# Fitting a nanobody to a STAS/SEC14 domain

How does a binder meet charged and oily groups on one small surface? Carboxylates need polar partners to replace the water they give up, while hydrocarbon needs a matching shape. Our site, on a STAS/SEC14 domain-containing protein from Gammaproteobacteria, presents both. Every structure and binding effect here is computed, not measured.

Target: MSFEQHGTYHLWCVDSVLYAELLGTWNKEAALNFSRDFKALAGQFNAPWAHLVYLEEWGLCTPDVIEVIQSLVEWCIENDLRRAAQIYSKSGLKEAFLGRMVVEEFGNFKRAVFDDPINAANWLNQQGFNASTHKPHEM

Starting nanobody: QLQLVESGGGLVQAGGSMRLSCAASGTIELLTMGWHRQAPGKQRELVAKIGLLTTYYDDSVKGRFTISRDNTKNTVYLQMNSLKVEDTAVYYCAAARRKDDPPEYWGQGTQVTVSS

Computed backbone of the complex, before any changes:
Amino acid sequence: MSFEQHGTYHLWCVDSVLYAELLGTWNKEAALNFSRDFKALAGQFNAPWAHLVYLEEWGLCTPDVIEVIQSLVEWCIENDLRRAAQIYSKSGLKEAFLGRMVVEEFGNFKRAVFDDPINAANWLNQQGFNASTHKPHEM
Amino acid sequence: QLQLVESGGGLVQAGGSMRLSCAASGTIELLTMGWHRQAPGKQRELVAKIGLLTTYYDDSVKGRFTISRDNTKNTVYLQMNSLKVEDTAVYYCAAARRKDDPPEYWGQGTQVTVSS
């Protein structure tokens, strides 16, 4: 049985960086579609890669979405993800929600949070990953 | 190569509890660790596994069994509560590089016998 997806996302790759923008409040179908599409793109990397994700417009999700995303994060680290830059304005509610799905540091992997995309991209560049703030789906 | 040695098995009455341990000869921090079991005349089946963020339990053991790990001791545990005669099996520790990979390393197994 499949359910209609609620919520949207945009995914794109440039060089060794996989970008995502997550929008709205998701149901499990959205998380499953996102995980499938994400893995399809990330699976094409043959070397260590980085992730930059826009989370400001991502709403709170149910526990079953959280479980899907936790599995995806675990997969990414198992598959040579080295740096994750996450972009959102910090708030108590957002931090508590997102904290259930993050790994701060593990082996060669490290996460960092930014409230502004330029600082996120700069950090990834300092880490050796060619990153930018261009979103190809926007004018 | 990585070696896995199980301990803690034995005889227990139904309704009782038992804790299995699996000592690894090397670092397990980056591995998915798991417990499998094989009852007489049956195929080996996955019981539980533990990765970096997630755990998995077979439906037959959910709520009764708990997998845990201590990476500093390179040890994995299976706490088994509310044991049933159907849980009687040889229990094997296993390790894989990735959560969805088949196990690459296996222990020799430890017998768990649940009497009624």

Numbering runs sequentially along each chain, without an antibody scheme. In the nanobody's CDR1 loop, Glu29 and Leu30 rest against target Phe106. In CDR2, Leu52, Leu53 and Thr54 gather around target Glu74, while Arg98 and Lys99 of CDR3 meet target Glu78. Each variant makes one change to the template, the best nanobody so far.

## CDR2 and CDR1

Should we worry that Gly51Glu might spoil binding?

Result: Yes, binding is predicted to worsen. Binder Gly51 only grazes target Glu74, and with glutamate there the complex cannot be modelled reliably. Added bulk or repulsion between the acids may be responsible.

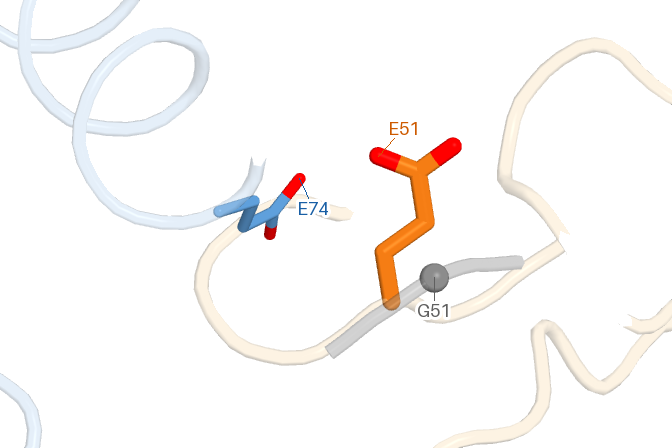
Gly51Glu near target Glu74, with the old side chain gray, the new one orange and target residues blue. The close-ups each come from a single predicted structure, whose polar contacts are dashed; only those that persist from model to model count as bonds in the text.

What should Thr32Gln do to affinity?

Result: A decrease is expected. Binder Thr32, in CDR1, just brushes target Glu78. The longer glutamine may not fit, but the variant's placement is too uncertain to tell.

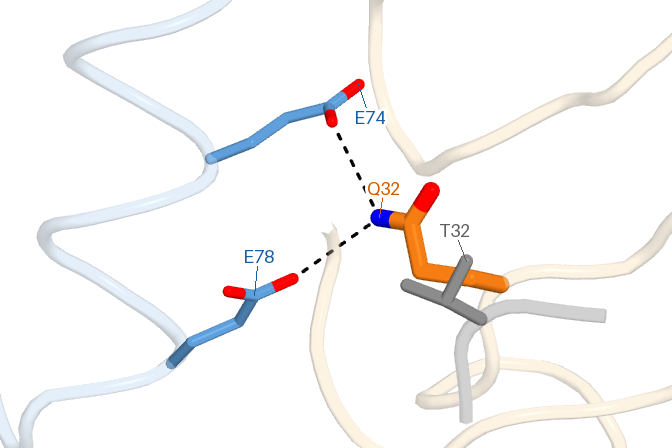
Thr32Gln beside target Glu74 and Glu78.

Does Leu52Val hold the target more tightly?

Result: Seemingly not; its predicted grip loosens. Binder Leu52 lies against target Glu74, Ile77, Val103 and Phe106, and its backbone hydrogen-bonds to that glutamate. Valine yields no dependable bound structure, perhaps because a shorter side chain, branched nearer the backbone, fills this patch poorly.

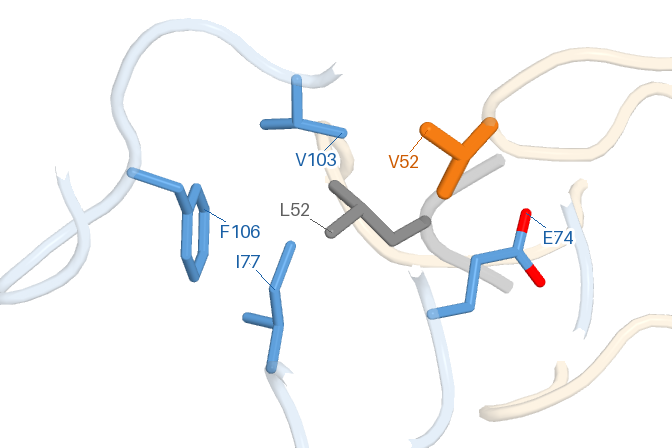
Leu52Val among target Glu74, Ile77, Val103 and Phe106.

Does Leu53Ser favor binding or disfavor it?

Result: The prediction disfavors it. Binder Leu53 covers target Gln70, Val73 and Val103, with a backbone hydrogen bond to target Glu74. No clear binding mode emerges with serine, which is probably too small and polar to cover the valines.

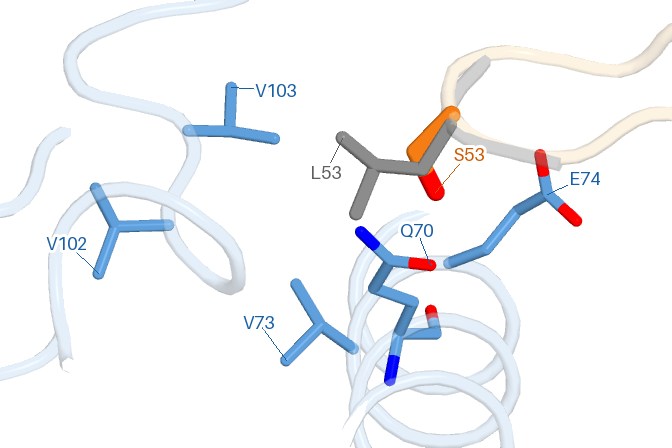
Leu53Ser laid onto the template's pose, near target Gln70, Val73, Glu74 and Val103.

Can we tell whether Leu53Glu damages the interface?

Result: Yes, modelled binding suffers. Again there is no trustworthy arrangement to inspect. Glutamate is longer than serine, but would bring a charge to the target's valines, close to its acidic Glu74.

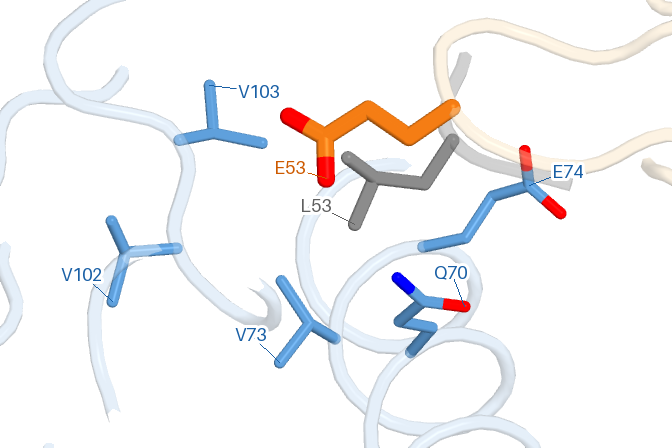
Leu53Glu laid onto the template's pose, near target Gln70, Val73, Glu74 and Val103.

Is Glu29Arg cause for concern?

Result: Yes, binding is predicted to weaken, so the starting design remains the template. Binder Glu29 leans on target Phe106, whereas the arginine variant cannot be placed with confidence. That contact alone does not reveal whether charge or size is responsible.

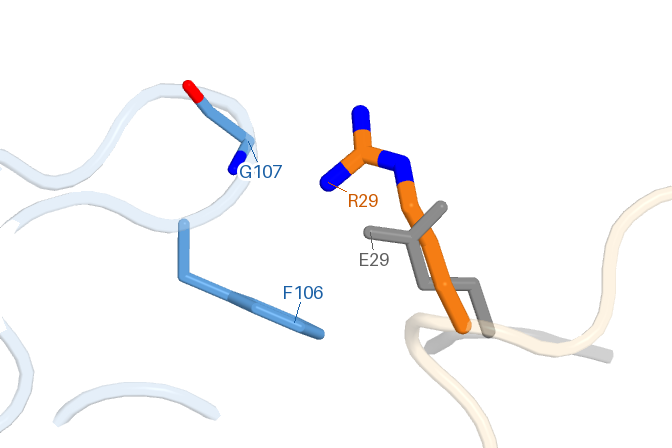
Glu29Arg beside target Phe106 and Gly107.

## CDR3 and the flanks of the CDR2 leucines

What affinity change do we expect from Arg98Lys?

Result: A predicted increase, and this variant becomes the template. Lysine keeps arginine's positive charge and its contact with target Glu78, and adds a hydrogen bond to Asn79 in a target loop. The shorter side chain may suit that spacing. CDR2 adjusts too: Leu53 trades packing against target Gln70 for target Glu74, and Leu52 loses touch with target Val103.

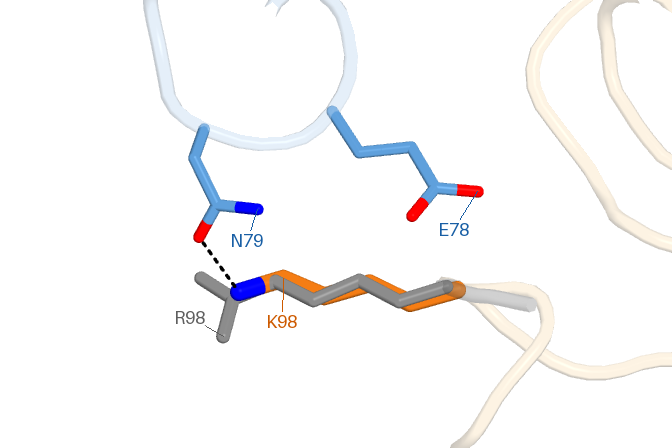
Arg98Lys beside target Glu78 and Asn79.

Does Gly51Arg tighten the nanobody's hold?

Result: Seemingly not; the computed grip loosens greatly. Where glycine skims target Glu74, arginine leaves no credible complex. Both charges have now fared poorly here, suggesting a lack of room or a need for glycine's backbone freedom.

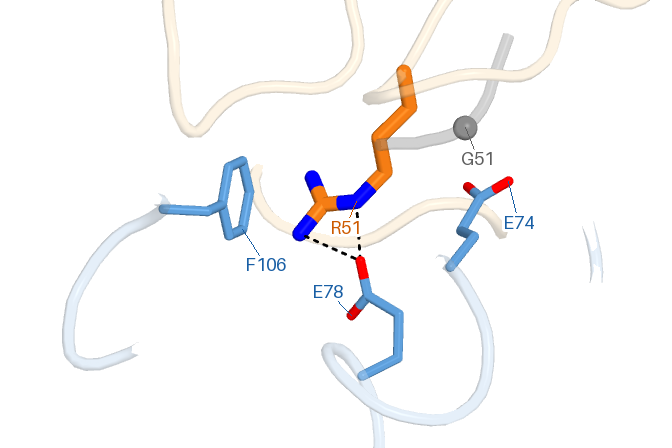
Gly51Arg near target Glu74, Glu78 and Phe106.

Does Thr54Tyr work for binding or against it?

Result: Strongly against it, in the prediction. Binder Thr54 touches target Gln70, Ser71 and Glu74, hydrogen-bonding to the glutamate through both backbone and side chain. With tyrosine the bound position is unresolved. Its hydroxyl probably sits too far out to replace threonine's, and its ring may crowd the helix.

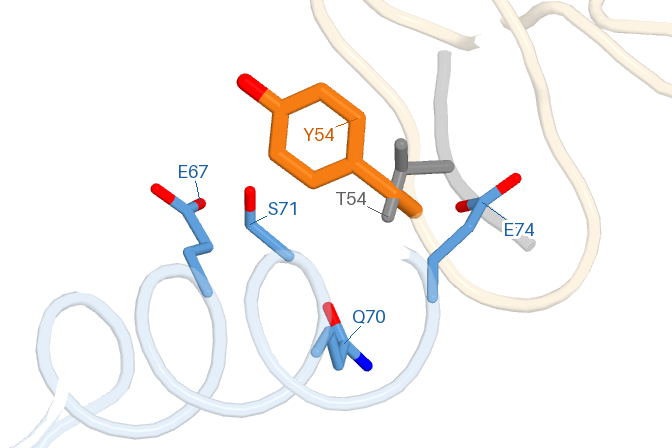
Thr54Tyr near target Glu67, Gln70, Ser71 and Glu74.

## The margins of the interface

Would Leu31Pro harm the interface?

Result: No, predicted binding benefits greatly, and the change joins Arg98Lys in the template. Binder Leu31 has no lasting target contact, but proline settles against target Phe106 as binder Leu30 lets go of it. In CDR2, Leu52 regains target Val103 and Leu53 regains target Gln70. Proline restricts the backbone, so it may hold CDR1 in a shape that suits both loops.

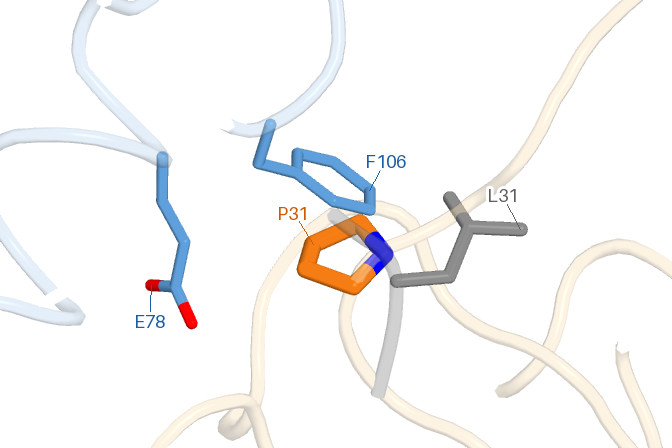
Leu31Pro near target Glu78 and Phe106, with the earlier binder laid onto the variant's pose.

Need we fear that Ala96Leu upsets binding?

Result: No, it is predicted to enhance it, and this change also enters the template. Neither alanine nor leucine at this CDR3 position steadily touches the target, so contacts do not explain the gain. Better support of the loop from within the nanobody is one possibility.

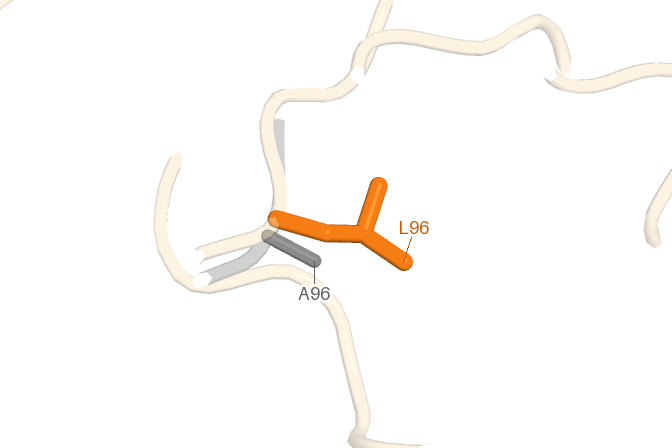
Ala96Leu, with no target residue close enough to be drawn.

## Along the target helix

How should affinity respond to Leu53Asn?

Result: With a large predicted decrease. Asparagine retains contact with target Gln70 and Glu74 and adds a hydrogen bond to the backbone of target Met101, while binder Leu52 gains packing against target Glu74. However, position 53 no longer covers target Val73 and Val103. The new polar bond apparently cannot repay that lost hydrophobic contact.

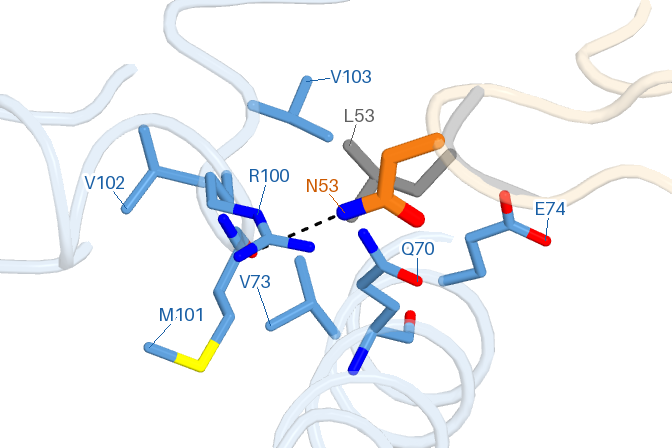
Leu53Asn among target Gln70, Val73, Glu74, Met101 and Val103.

Does Lys98Leu grip the target more firmly?

Result: Seemingly not; its modelled hold is far looser. Leucine loses both the contact with target Glu78 and the hydrogen bond to target Asn79. Binder Pro31 now touches target Glu78, and binder Glu29 bonds to the backbone of target Gly107, but these seem poor substitutes for a long, positive side chain beside an acid.

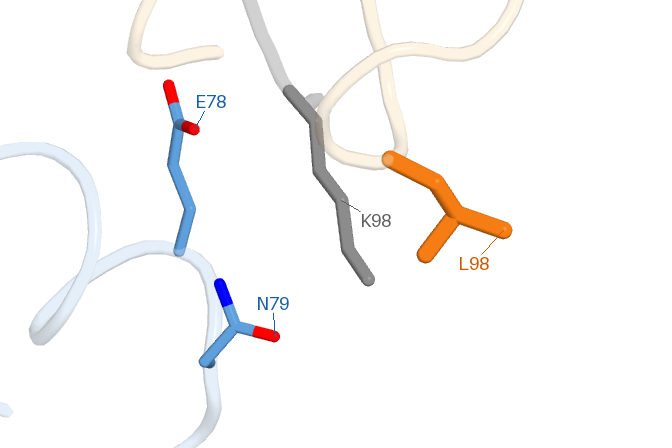
Lys98Leu beside target Glu78 and Asn79.

Is Lys99Tyr favorable or unfavorable?

Result: Unfavorable for predicted binding. Binder Lys99 forms a salt bridge with target Glu74 and a hydrogen bond to the backbone of target Ser71. Tyrosine keeps only the bond from its own backbone to target Glu78. Losing the charged tip probably outweighs the new packing of binder Leu52 against target Glu74 and binder Leu53 against target Met101.

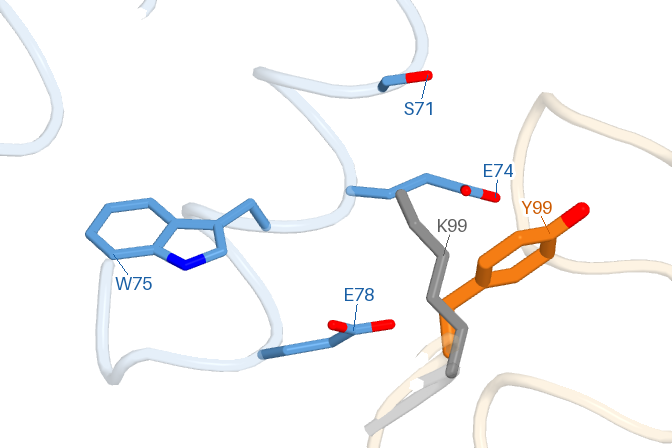
Lys99Tyr near target Ser71, Glu74, Trp75 and Glu78.

Does Leu53Ser damage the interface of the present template?

Result: Yes, computed binding suffers badly. Leucine here lies against target Gln70, Val73, Glu74 and Val103, and serine again gives no reliable complex. The changes adopted elsewhere apparently do not remove the need for a hydrophobic side chain here.

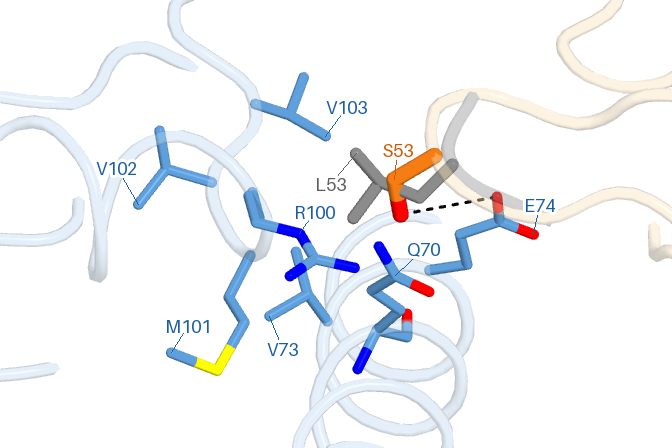
Leu53Ser among target Gln70, Val73, Glu74, Met101 and Val103.

## Around target Phe106

Should Glu29Ile make us uneasy about binding?

Result: No, predicted binding is about the same, and the template keeps glutamate. Isoleucine rests on target Phe106 as glutamate does, and binder Leu53 picks up contact with target Met101. The negative charge thus seems dispensable, although arginine fares worse in the starting design.

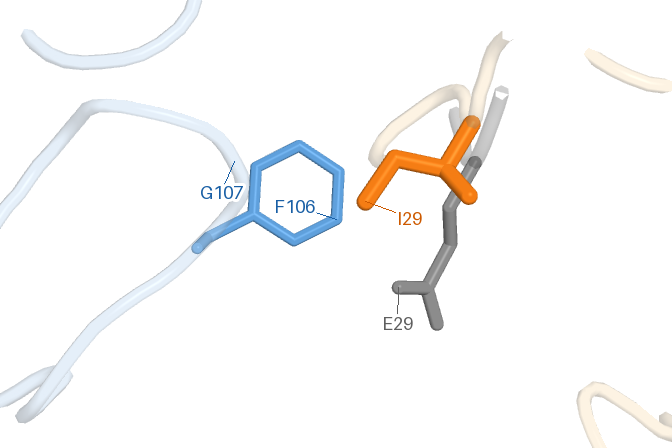
Glu29Ile beside target Phe106 and Gly107.

What is the expected effect of Leu52Ile on affinity?

Result: A computed decrease. Both isomers touch target Ile77, Val103 and Phe106 and keep the backbone bond to target Glu74, so the contacts leave the loss unexplained. Isoleucine, like valine, branches next to the backbone, which may fit this position less well.

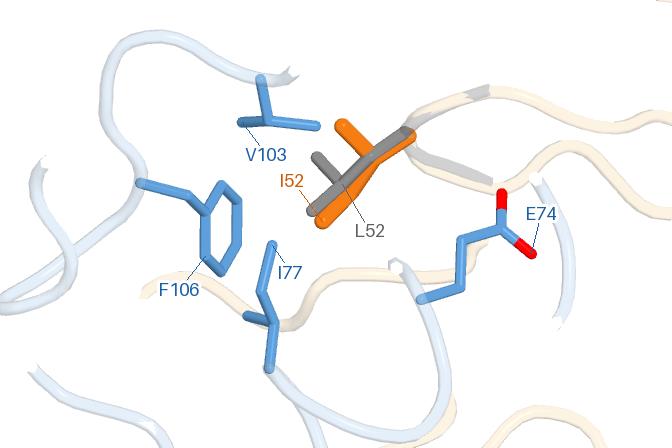
Leu52Ile among target Glu74, Ile77, Val103 and Phe106.

## The whole interface

The best design is Leu31Pro + Ala96Leu + Arg98Lys. It is predicted to bind far better than the starting nanobody, and its interface is modelled with confidence.

Final nanobody: QLQLVESGGGLVQAGGSMRLSCAASGTIELPTMGWHRQAPGKQRELVAKIGLLTTYYDDSVKGRFTISRDNTKNTVYLQMNSLKVEDTAVYYCAALRKKDDPPEYWGQGTQVTVSS

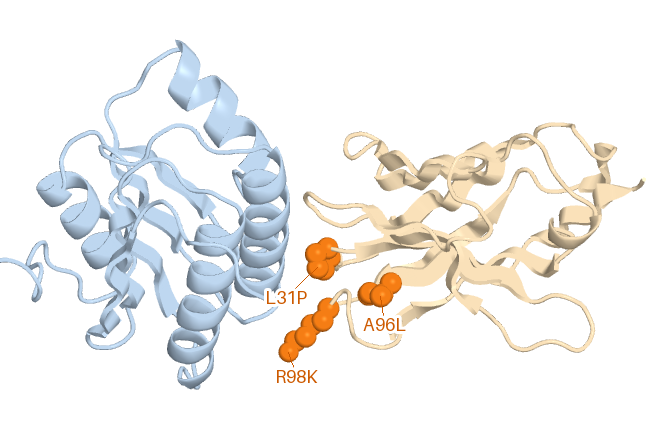
The final complex, with the target pale blue, the binder pale orange and the side chains of Leu31Pro + Ala96Leu + Arg98Lys as orange spheres.

What, then, does this target want? For its hydrophobic patch of Val73, Ile77, Val103 and Phe106, the predictions favor leucines at binder positions 52 and 53 and proline at 31. For target Glu74, they favor hydrogen bonds from the CDR2 backbone and Thr54, with a salt bridge from binder Lys99. Target Glu78 and Asn79 are served better by lysine at binder position 98 than by arginine. Binder Leu96 appears to help indirectly, and position 29 accepts glutamate or isoleucine.

On the binder, the predictions argue against large charged residues in place of Gly51, valine or isoleucine at 52, polar residues at 53, tyrosine at 54, arginine at 29 and glutamine at 32. They also disfavor trading either CDR3 lysine for a bulky uncharged side chain where the target presents its acids.